The target was ribonuclease H, an enzyme that cleaves the RNA strand of RNA–DNA hybrids. The site spanned several helices, an adjoining strand edge and the C-terminal tail. All structures and binding outcomes described here came from computation, not experiment.

Target sequence: MKHVDIFTDGACSGNPGPGGWGAVLRYGETEKELSGGEADTTNNRMELLAAISALNALKSPCEVDLYTDSAYVKDGITKWIFGWKKKGWKTADNKPVKNVELWQALEAAQERHKVTLHWVKGHAGHPENERADELARKGMEPFKRR

Starting binder sequence: DEERREMLRRLLEQAEEAYRAARRAGRGPLYIVAVVLLRVALRSAAVLAAREDPRPRPFPERAENAEGDFRELRSIYREFRRLLASQ

Modelled complex:
């Protein structure tokens, strides 16, 4: 099973507003960059989309170390998702979980892999997360009004 | 605006990859991911396409209405594909 490091970041100008996402996938000395954007979105949605897209880009099952500075992604994967699945993807108030389709896609995308999540406070110590931030900001630019 | 056109091309490549993945998967986890990625790519492509040509086009309206149905997403993708081939 291959080992891959994945570094993700999301960016958004406003909440909601134009946003972008970026990812750096590292396998040994090889790197692959991914990015994209969306109009009228949120930072949390961009963080999710970055992780989904990066995991989906892996062609075979991998051992993945996923680095994110998003507490939202960290808390969802490590805590909230278990309760959400038991309750049919509803909150305690019996309302649909926010961003439910993206969460379902993230769960599905990681099922083929052995994913270990690393929460990085800011971008400290990981130049690749700074690269992912740059990719996210570039991905956002075409969606800005001017 | 070359930056928007470049992003539009990238989004449509992502949509093509997602479309092919959804077709191959049939159902299950891979299908779920592919459909979500296809929807996201097409929605964003429709927004950028409308900004390049603000006239109402059936293509952008269908992208906005395709949130729950792969058949609708397939139809929208095929229209985008035809537009790309004409360039």
């Amino acid at each position: 099973m291959k080992h891959v490091d994945i570094f993700t970041d999301g960016a958004c100008s406003g909440n909601p507003g134009p946003g972008g996402w970026g990812a750096v996938l590292r396998y040994g000395e090889t790197e692959k960059e991914l990015s994209g954007g969306e109009a009228d979105t949120t930072n949390n949605r961009m963080e999710l989309l970055a992780a989904i897209s990066a995991l989906n880009a892996l062609k075979s099952p991998c051992e993945v170390d996923l680095y994110t500075d998003s507490a939202y992604v960290k808390d969802g994967i490590t805590k909230w998702i278990f309760g959400w699945k038991k309750k049919g993807w509803k909150t305690a108030d019996n309302k649909p979980v926010k961003n439910v389709e993206l969460w379902q896609a993230l769960e599905a995308a990681q099922e083929r892999h052995k994913v270990t999540l690393h929460w990085v406070k800011g971008h400290a110590g990981h130049p690749e997360n700074e690269r992912a931030d740059e990719l996210a900001r570039k991905g956002m630019e075409p969606f800005k009004r001017r | 605006d070359e930056e928007r056109r470049e992003m539009l091309r990238r989004l449509l490549e992502q949509a093509e990859e997602a479309y092919r993945a959804a077709r191959r998967a049939g159902r299950g986890p891979l299908y779920i991911v592919a459909v979500v990625l296809l929807r996201v790519a097409l929605r964003s492509a429709a927004v950028l396409a409308a900004r390049e040509d603000p006239r109402p086009r059936p293509f952008p309206e269908r992208a906005e209405n395709a949130e729950g149905d792969f058949r609708e997403l397939r139809s929208i993708y095929r229209e985008f594909r035809r537009l790309l081939a004409s360039q």

Each candidate carried one substitution in the template, the best binder up to that point.

## Candidate 1

Tyrosine in place of Pro29 was predicted to disfavor complex formation. In the binder's second helix, proline had packed against target Ala108. Tyrosine kept that contact and also reached Arg112, so the contacts did not explain the setback.

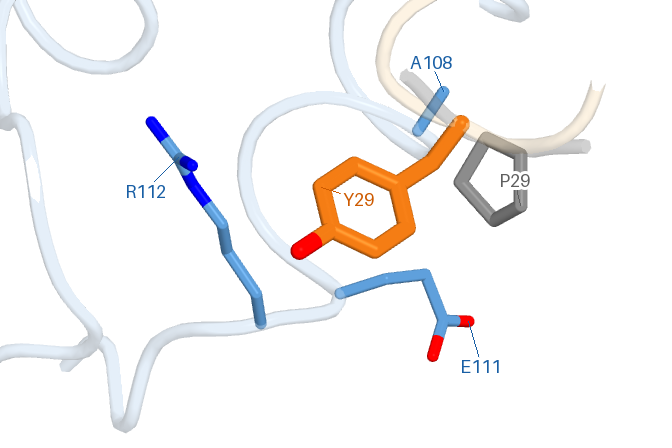
Tyrosine in place of Pro29 near target Ala108, Glu111 and Arg112, with the old side chain gray, the new one orange and target residues blue. Throughout, dashed lines are the polar contacts of just the one model drawn; a bond that most other predictions lack is treated as absent in the text.

## Candidate 2

With lysine in place of Leu48, the candidate was expected to come out far behind the template. This second-helix leucine had rested on target Phe143, whereas lysine found no stable partner. A charged side chain was presumably a poor replacement for hydrophobic packing against the ring.

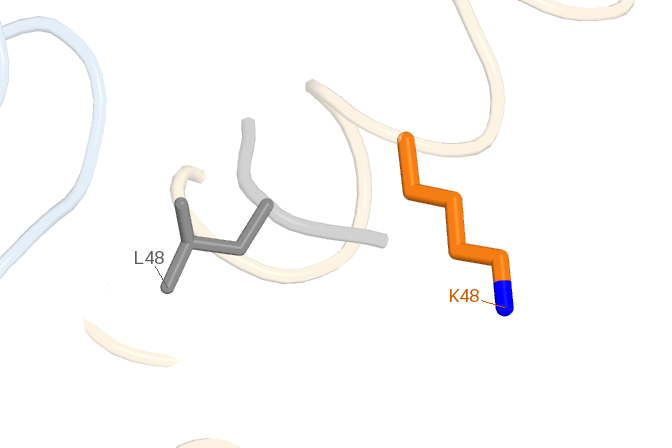
Lysine in place of Leu48, with the old binder superimposed on the new pose and no target residue near enough to draw.

## Candidate 3

Lysine in place of Val36 appeared highly detrimental to predicted binding. Valine, in the second helix, had covered target Ala105, and the variant could not be placed reliably. That small nonpolar surface may have had no room for a long, charged chain.

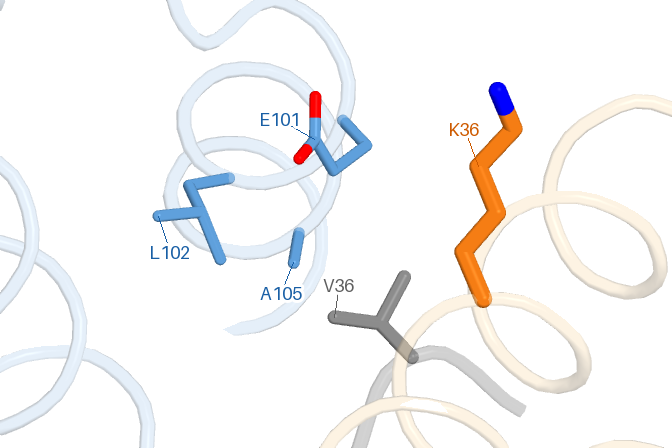
Lysine in place of Val36, with target Glu101, Leu102 and Ala105.

## Candidate 4

Phenylalanine in place of Arg43 was computed to strongly disfavor complex formation. The second-helix arginine had lain near target Arg45, a potentially repulsive pairing, yet its replacement left the binding mode uncertain. The rigid, nonpolar ring may have suited these polar surroundings poorly.

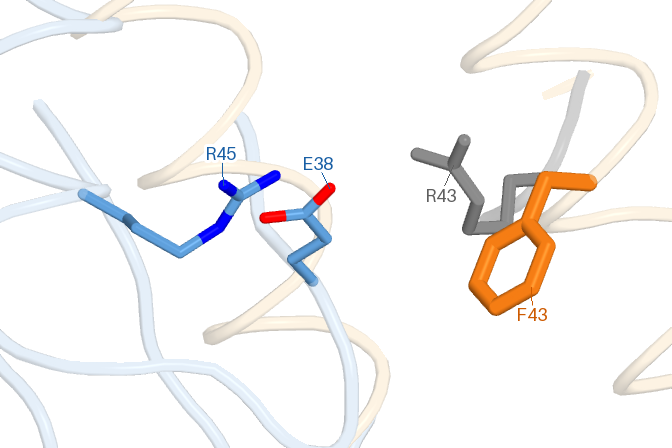
Phenylalanine in place of Arg43, superimposed on the earlier pose, with target Glu38 and Arg45.

## Candidate 5

Lysine in place of Val40 put the candidate far behind the template in predicted binding. Valine, midway along the second helix, had packed against target Leu49. The binder now sat differently, with lysine against target Ala108 and Glu111, forming a salt bridge to the latter. The ion pair apparently could not compensate for the original hydrophobic fit.

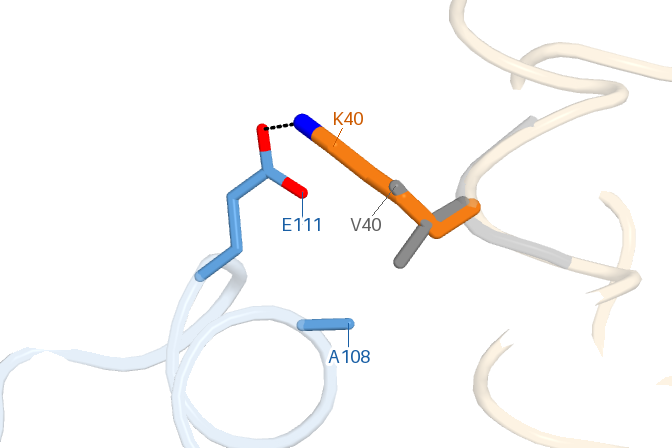
Lysine in place of Val40, with the old binder superimposed on the new pose, near target Ala108 and Glu111.

## Candidate 6

Threonine in place of Gln14 appeared inconsequential for predicted binding. Glutamine, in the first helix, had only grazed target Ser35, and threonine made no lasting contact, suggesting there was little to lose. Elsewhere, binder Val33 reached target Ala105 and binder Arg51 hydrogen-bonded to the backbone of target Pro142. The template was retained.

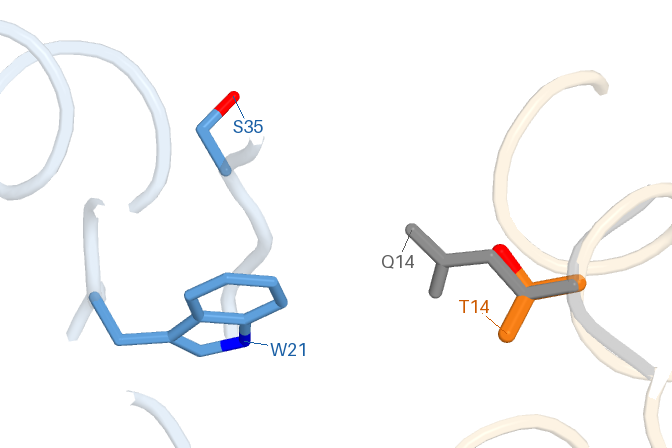
Threonine in place of Gln14, with target Trp21 and Ser35.

## Candidate 7

Lysine in place of Leu37 was predicted to weigh heavily against complex formation. This second-helix leucine had lain against target Ile52 and Asn56, and no dependable arrangement emerged for the variant. Accommodating a long, charged chain against this target helix was probably costly.

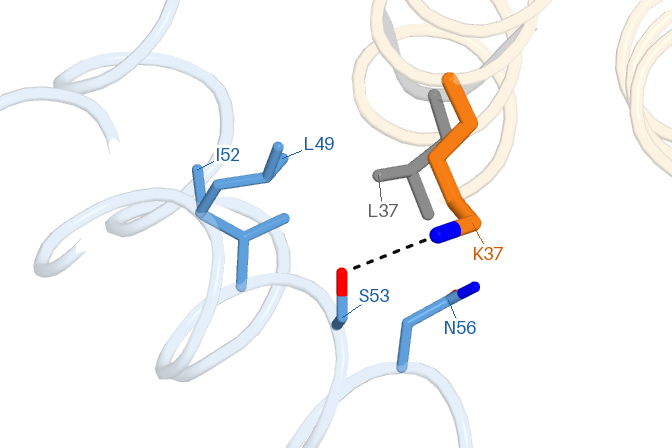
Lysine in place of Leu37, with target Leu49, Ile52, Ser53 and Asn56.

## Candidate 8

With glutamate in place of Leu30, the candidate was expected to come out ahead of the template. Both side chains, early in the second helix, packed against target Arg112. Glutamate plausibly added charge complementarity, although no salt bridge was seen in this model and binder Val47 lost contact with target Ala39. This candidate became the template.

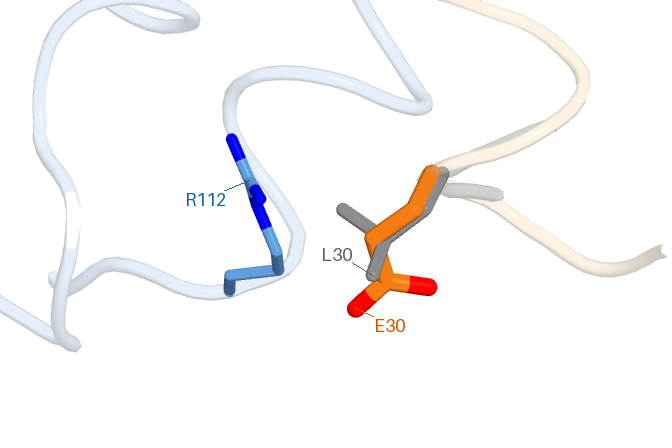
Glutamate in place of Leu30, with target Arg112.

## Candidate 9

Alanine in place of Leu48 appeared detrimental to predicted binding. Alanine no longer reached target Phe143, although binder Leu11 gained contact with it. Binder Asp1 and Arg4 also lost their links to target Arg145, and binder Met7 left target Gly36. Together with the lysine result, this suggested that position 48 needed nonpolar bulk.

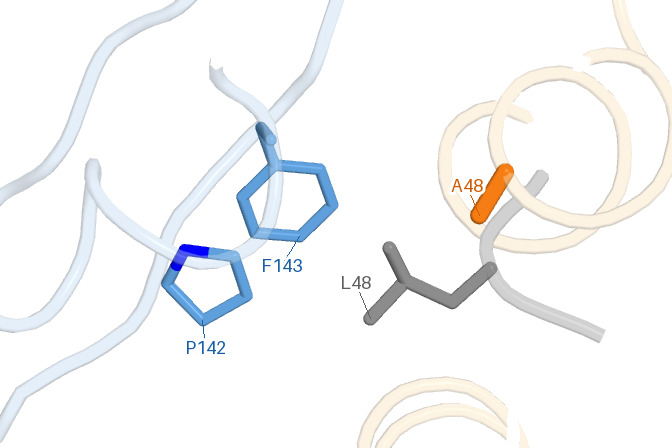
Alanine in place of Leu48, with target Pro142 and Phe143.

## Candidate 10

Isoleucine in place of Arg10 was computed to favor complex formation. The first-helix arginine had hydrogen-bonded to target Ser35, which isoleucine merely brushed, and binder Arg4 lost its hydrogen bond to the backbone of target Arg145. These losses did not account for the gain. The substitution was carried forward alongside Glu30.

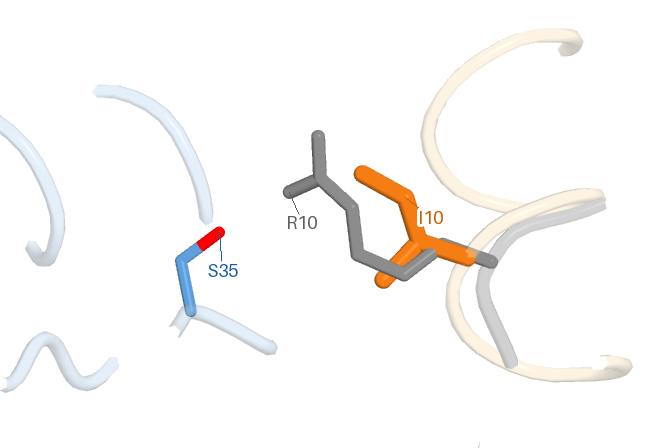
Isoleucine in place of Arg10, with target Ser35.

## Candidate 11

Threonine in place of Met7 left the candidate far behind the template in predicted binding. From the first helix, methionine had spanned target Gly36, Gly139, Pro142 and Phe143, whereas threonine reached only Pro142. Binder Asp1, Glu3 and Arg51 also lost their links to target Arg145. A long, flexible, nonpolar chain seemed necessary to fill the space beside the glycines.

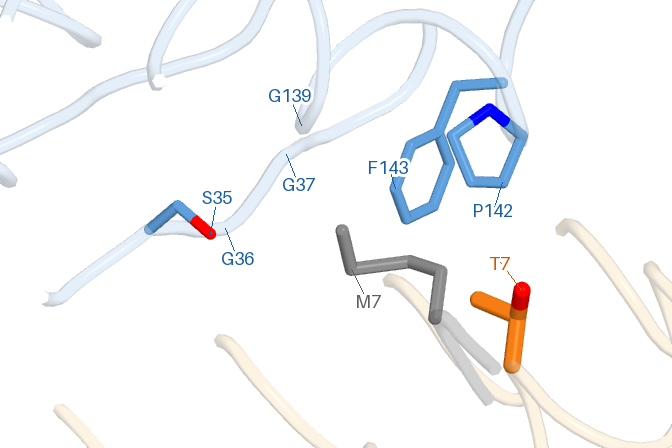
Threonine in place of Met7, with target Ser35, Gly36, Gly37, Gly139, Pro142 and Phe143.

## Candidate 12

Asparagine in place of Leu37 appeared to make little difference to predicted binding. Packing against target Ile52 and Asn56 gave way to light contact with these residues, Leu49 and Ser53. The earlier lysine result therefore probably reflected length or charge rather than the loss of leucine. The template kept Leu37.

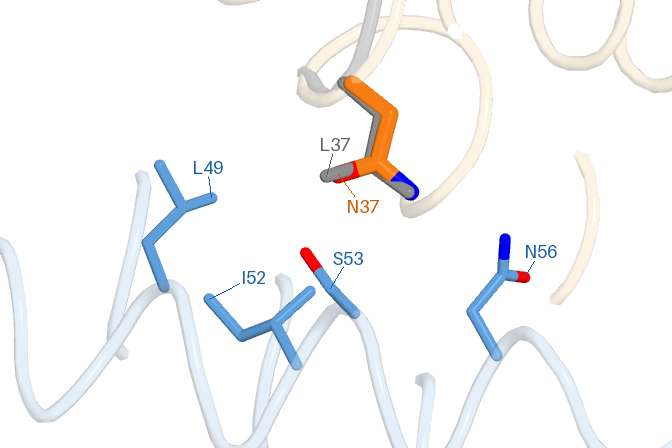
Asparagine in place of Leu37, with target Leu49, Ile52, Ser53 and Asn56.

## Candidate 13

Phenylalanine in place of Ser44 was predicted to disfavor complex formation sharply. Serine, in the second helix, had hydrogen-bonded to the backbone of target Gly37 and nestled against Phe143. The variant had no trustworthy placement, plausibly because the ring both crowded this spot and lacked the hydroxyl.

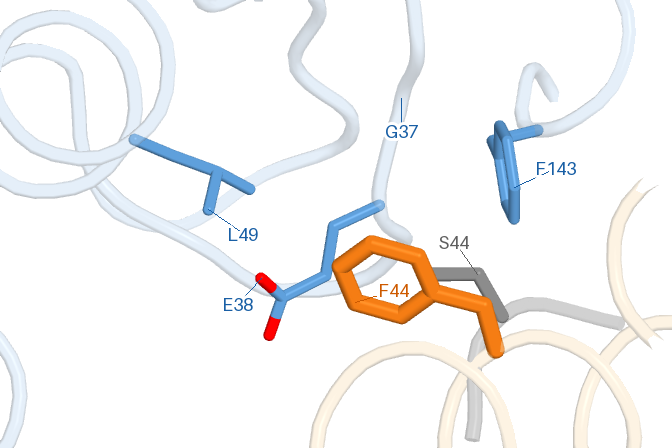
Phenylalanine in place of Ser44, with target Gly37, Glu38, Leu49 and Phe143.

## Candidate 14

With asparagine in place of Pro29, the candidate was expected to come out about level with the template. Proline had by then packed against target Ala108 and Glu111; asparagine kept the first contact and hydrogen-bonded to Glu111. Given the tyrosine result, compact size may have mattered more than polarity. Proline was retained.

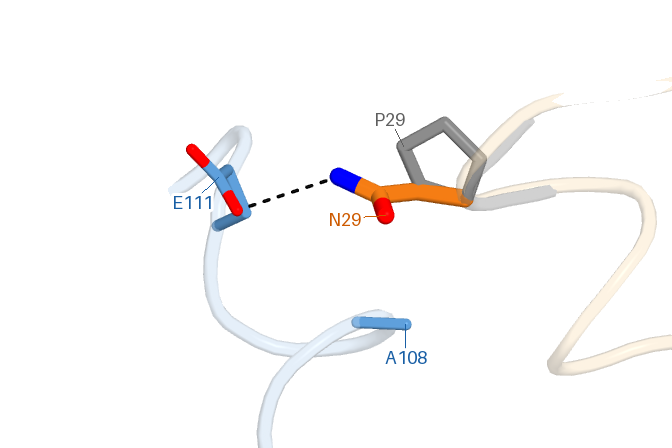
Asparagine in place of Pro29, with target Ala108 and Glu111.

## Candidate 15

Glutamate in place of Leu48 appeared severely detrimental to predicted binding. Leucine had covered target Pro142 and Phe143, whereas glutamate only skimmed Ala39. Binder Val36 and Arg43 gained contacts with target Glu101 and Asp40, respectively, but binder Asp1, Met7 and Gln14 each lost one. Neither charge seemed able to replace leucine's hydrophobic packing.

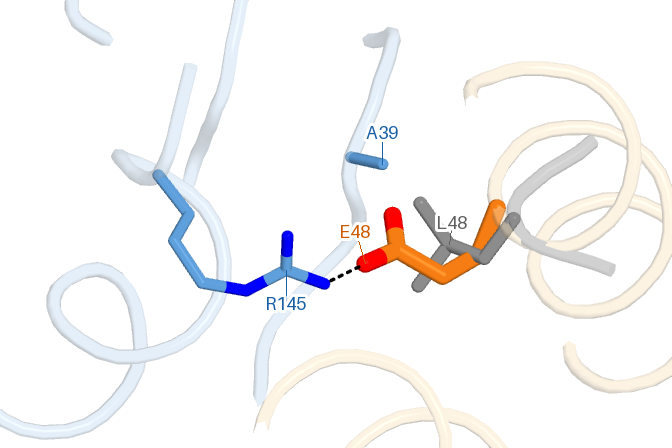
Glutamate in place of Leu48, with the old binder superimposed on the new pose, near target Ala39 and Arg145.

## Candidate 16

Glycine in place of Pro56 was computed to favor complex formation. Neither residue, in the binder's third helix, made sustained contact with the target. The contacts thus offered no explanation, although greater backbone freedom may have helped indirectly. The substitution was kept.

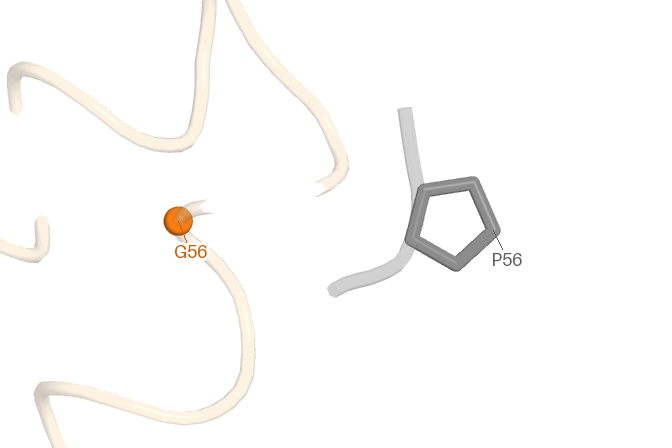
Glycine in place of Pro56, with the old binder superimposed on the new pose and no target residue near enough to draw.

## Final design and interface preferences

Candidate 16 was the best overall, combining Ile10, Glu30 and Gly56. It was predicted to bind far better than the starting design, with a confidently modelled interface in which binder Glu30 formed a salt bridge with target Arg112.

Final binder sequence: DEERREMLRILLEQAEEAYRAARRAGRGPEYIVAVVLLRVALRSAAVLAAREDPRGRPFPERAENAEGDFRELRSIYREFRRLLASQ

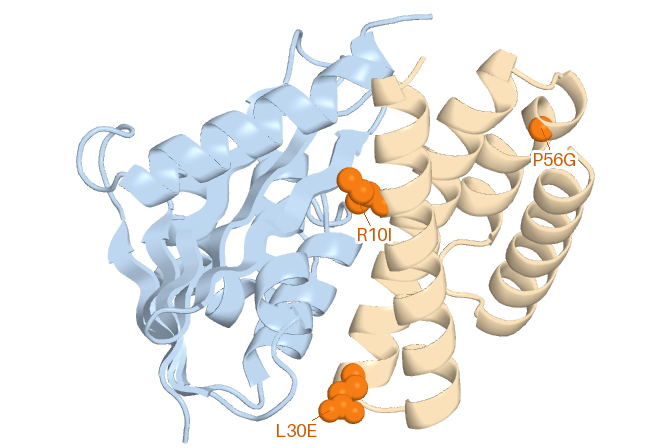
The final complex, with the target pale blue, the binder pale orange and side chains differing from the start as orange spheres.

The predictions favored sizeable nonpolar side chains at binder positions 7 and 48, around target Pro142 and Phe143, and compact hydrophobic ones at 36 and 40, against target Ala105 and Leu49. Between these patches, they favored a small hydrogen-bonding residue at 44, facing target Gly37. At the margins, they preferred glutamate at 30 beside target Arg112 and isoleucine at 10, with glycine at 56 away from the interface.

Threonine at binder position 14 and asparagine at 29 or 37 were tolerated. The predictions argued against lysine at 36, 37 or 40, either charge at 48, shorter side chains at 7 or 48, and aromatic rings at 29, 43 or 44.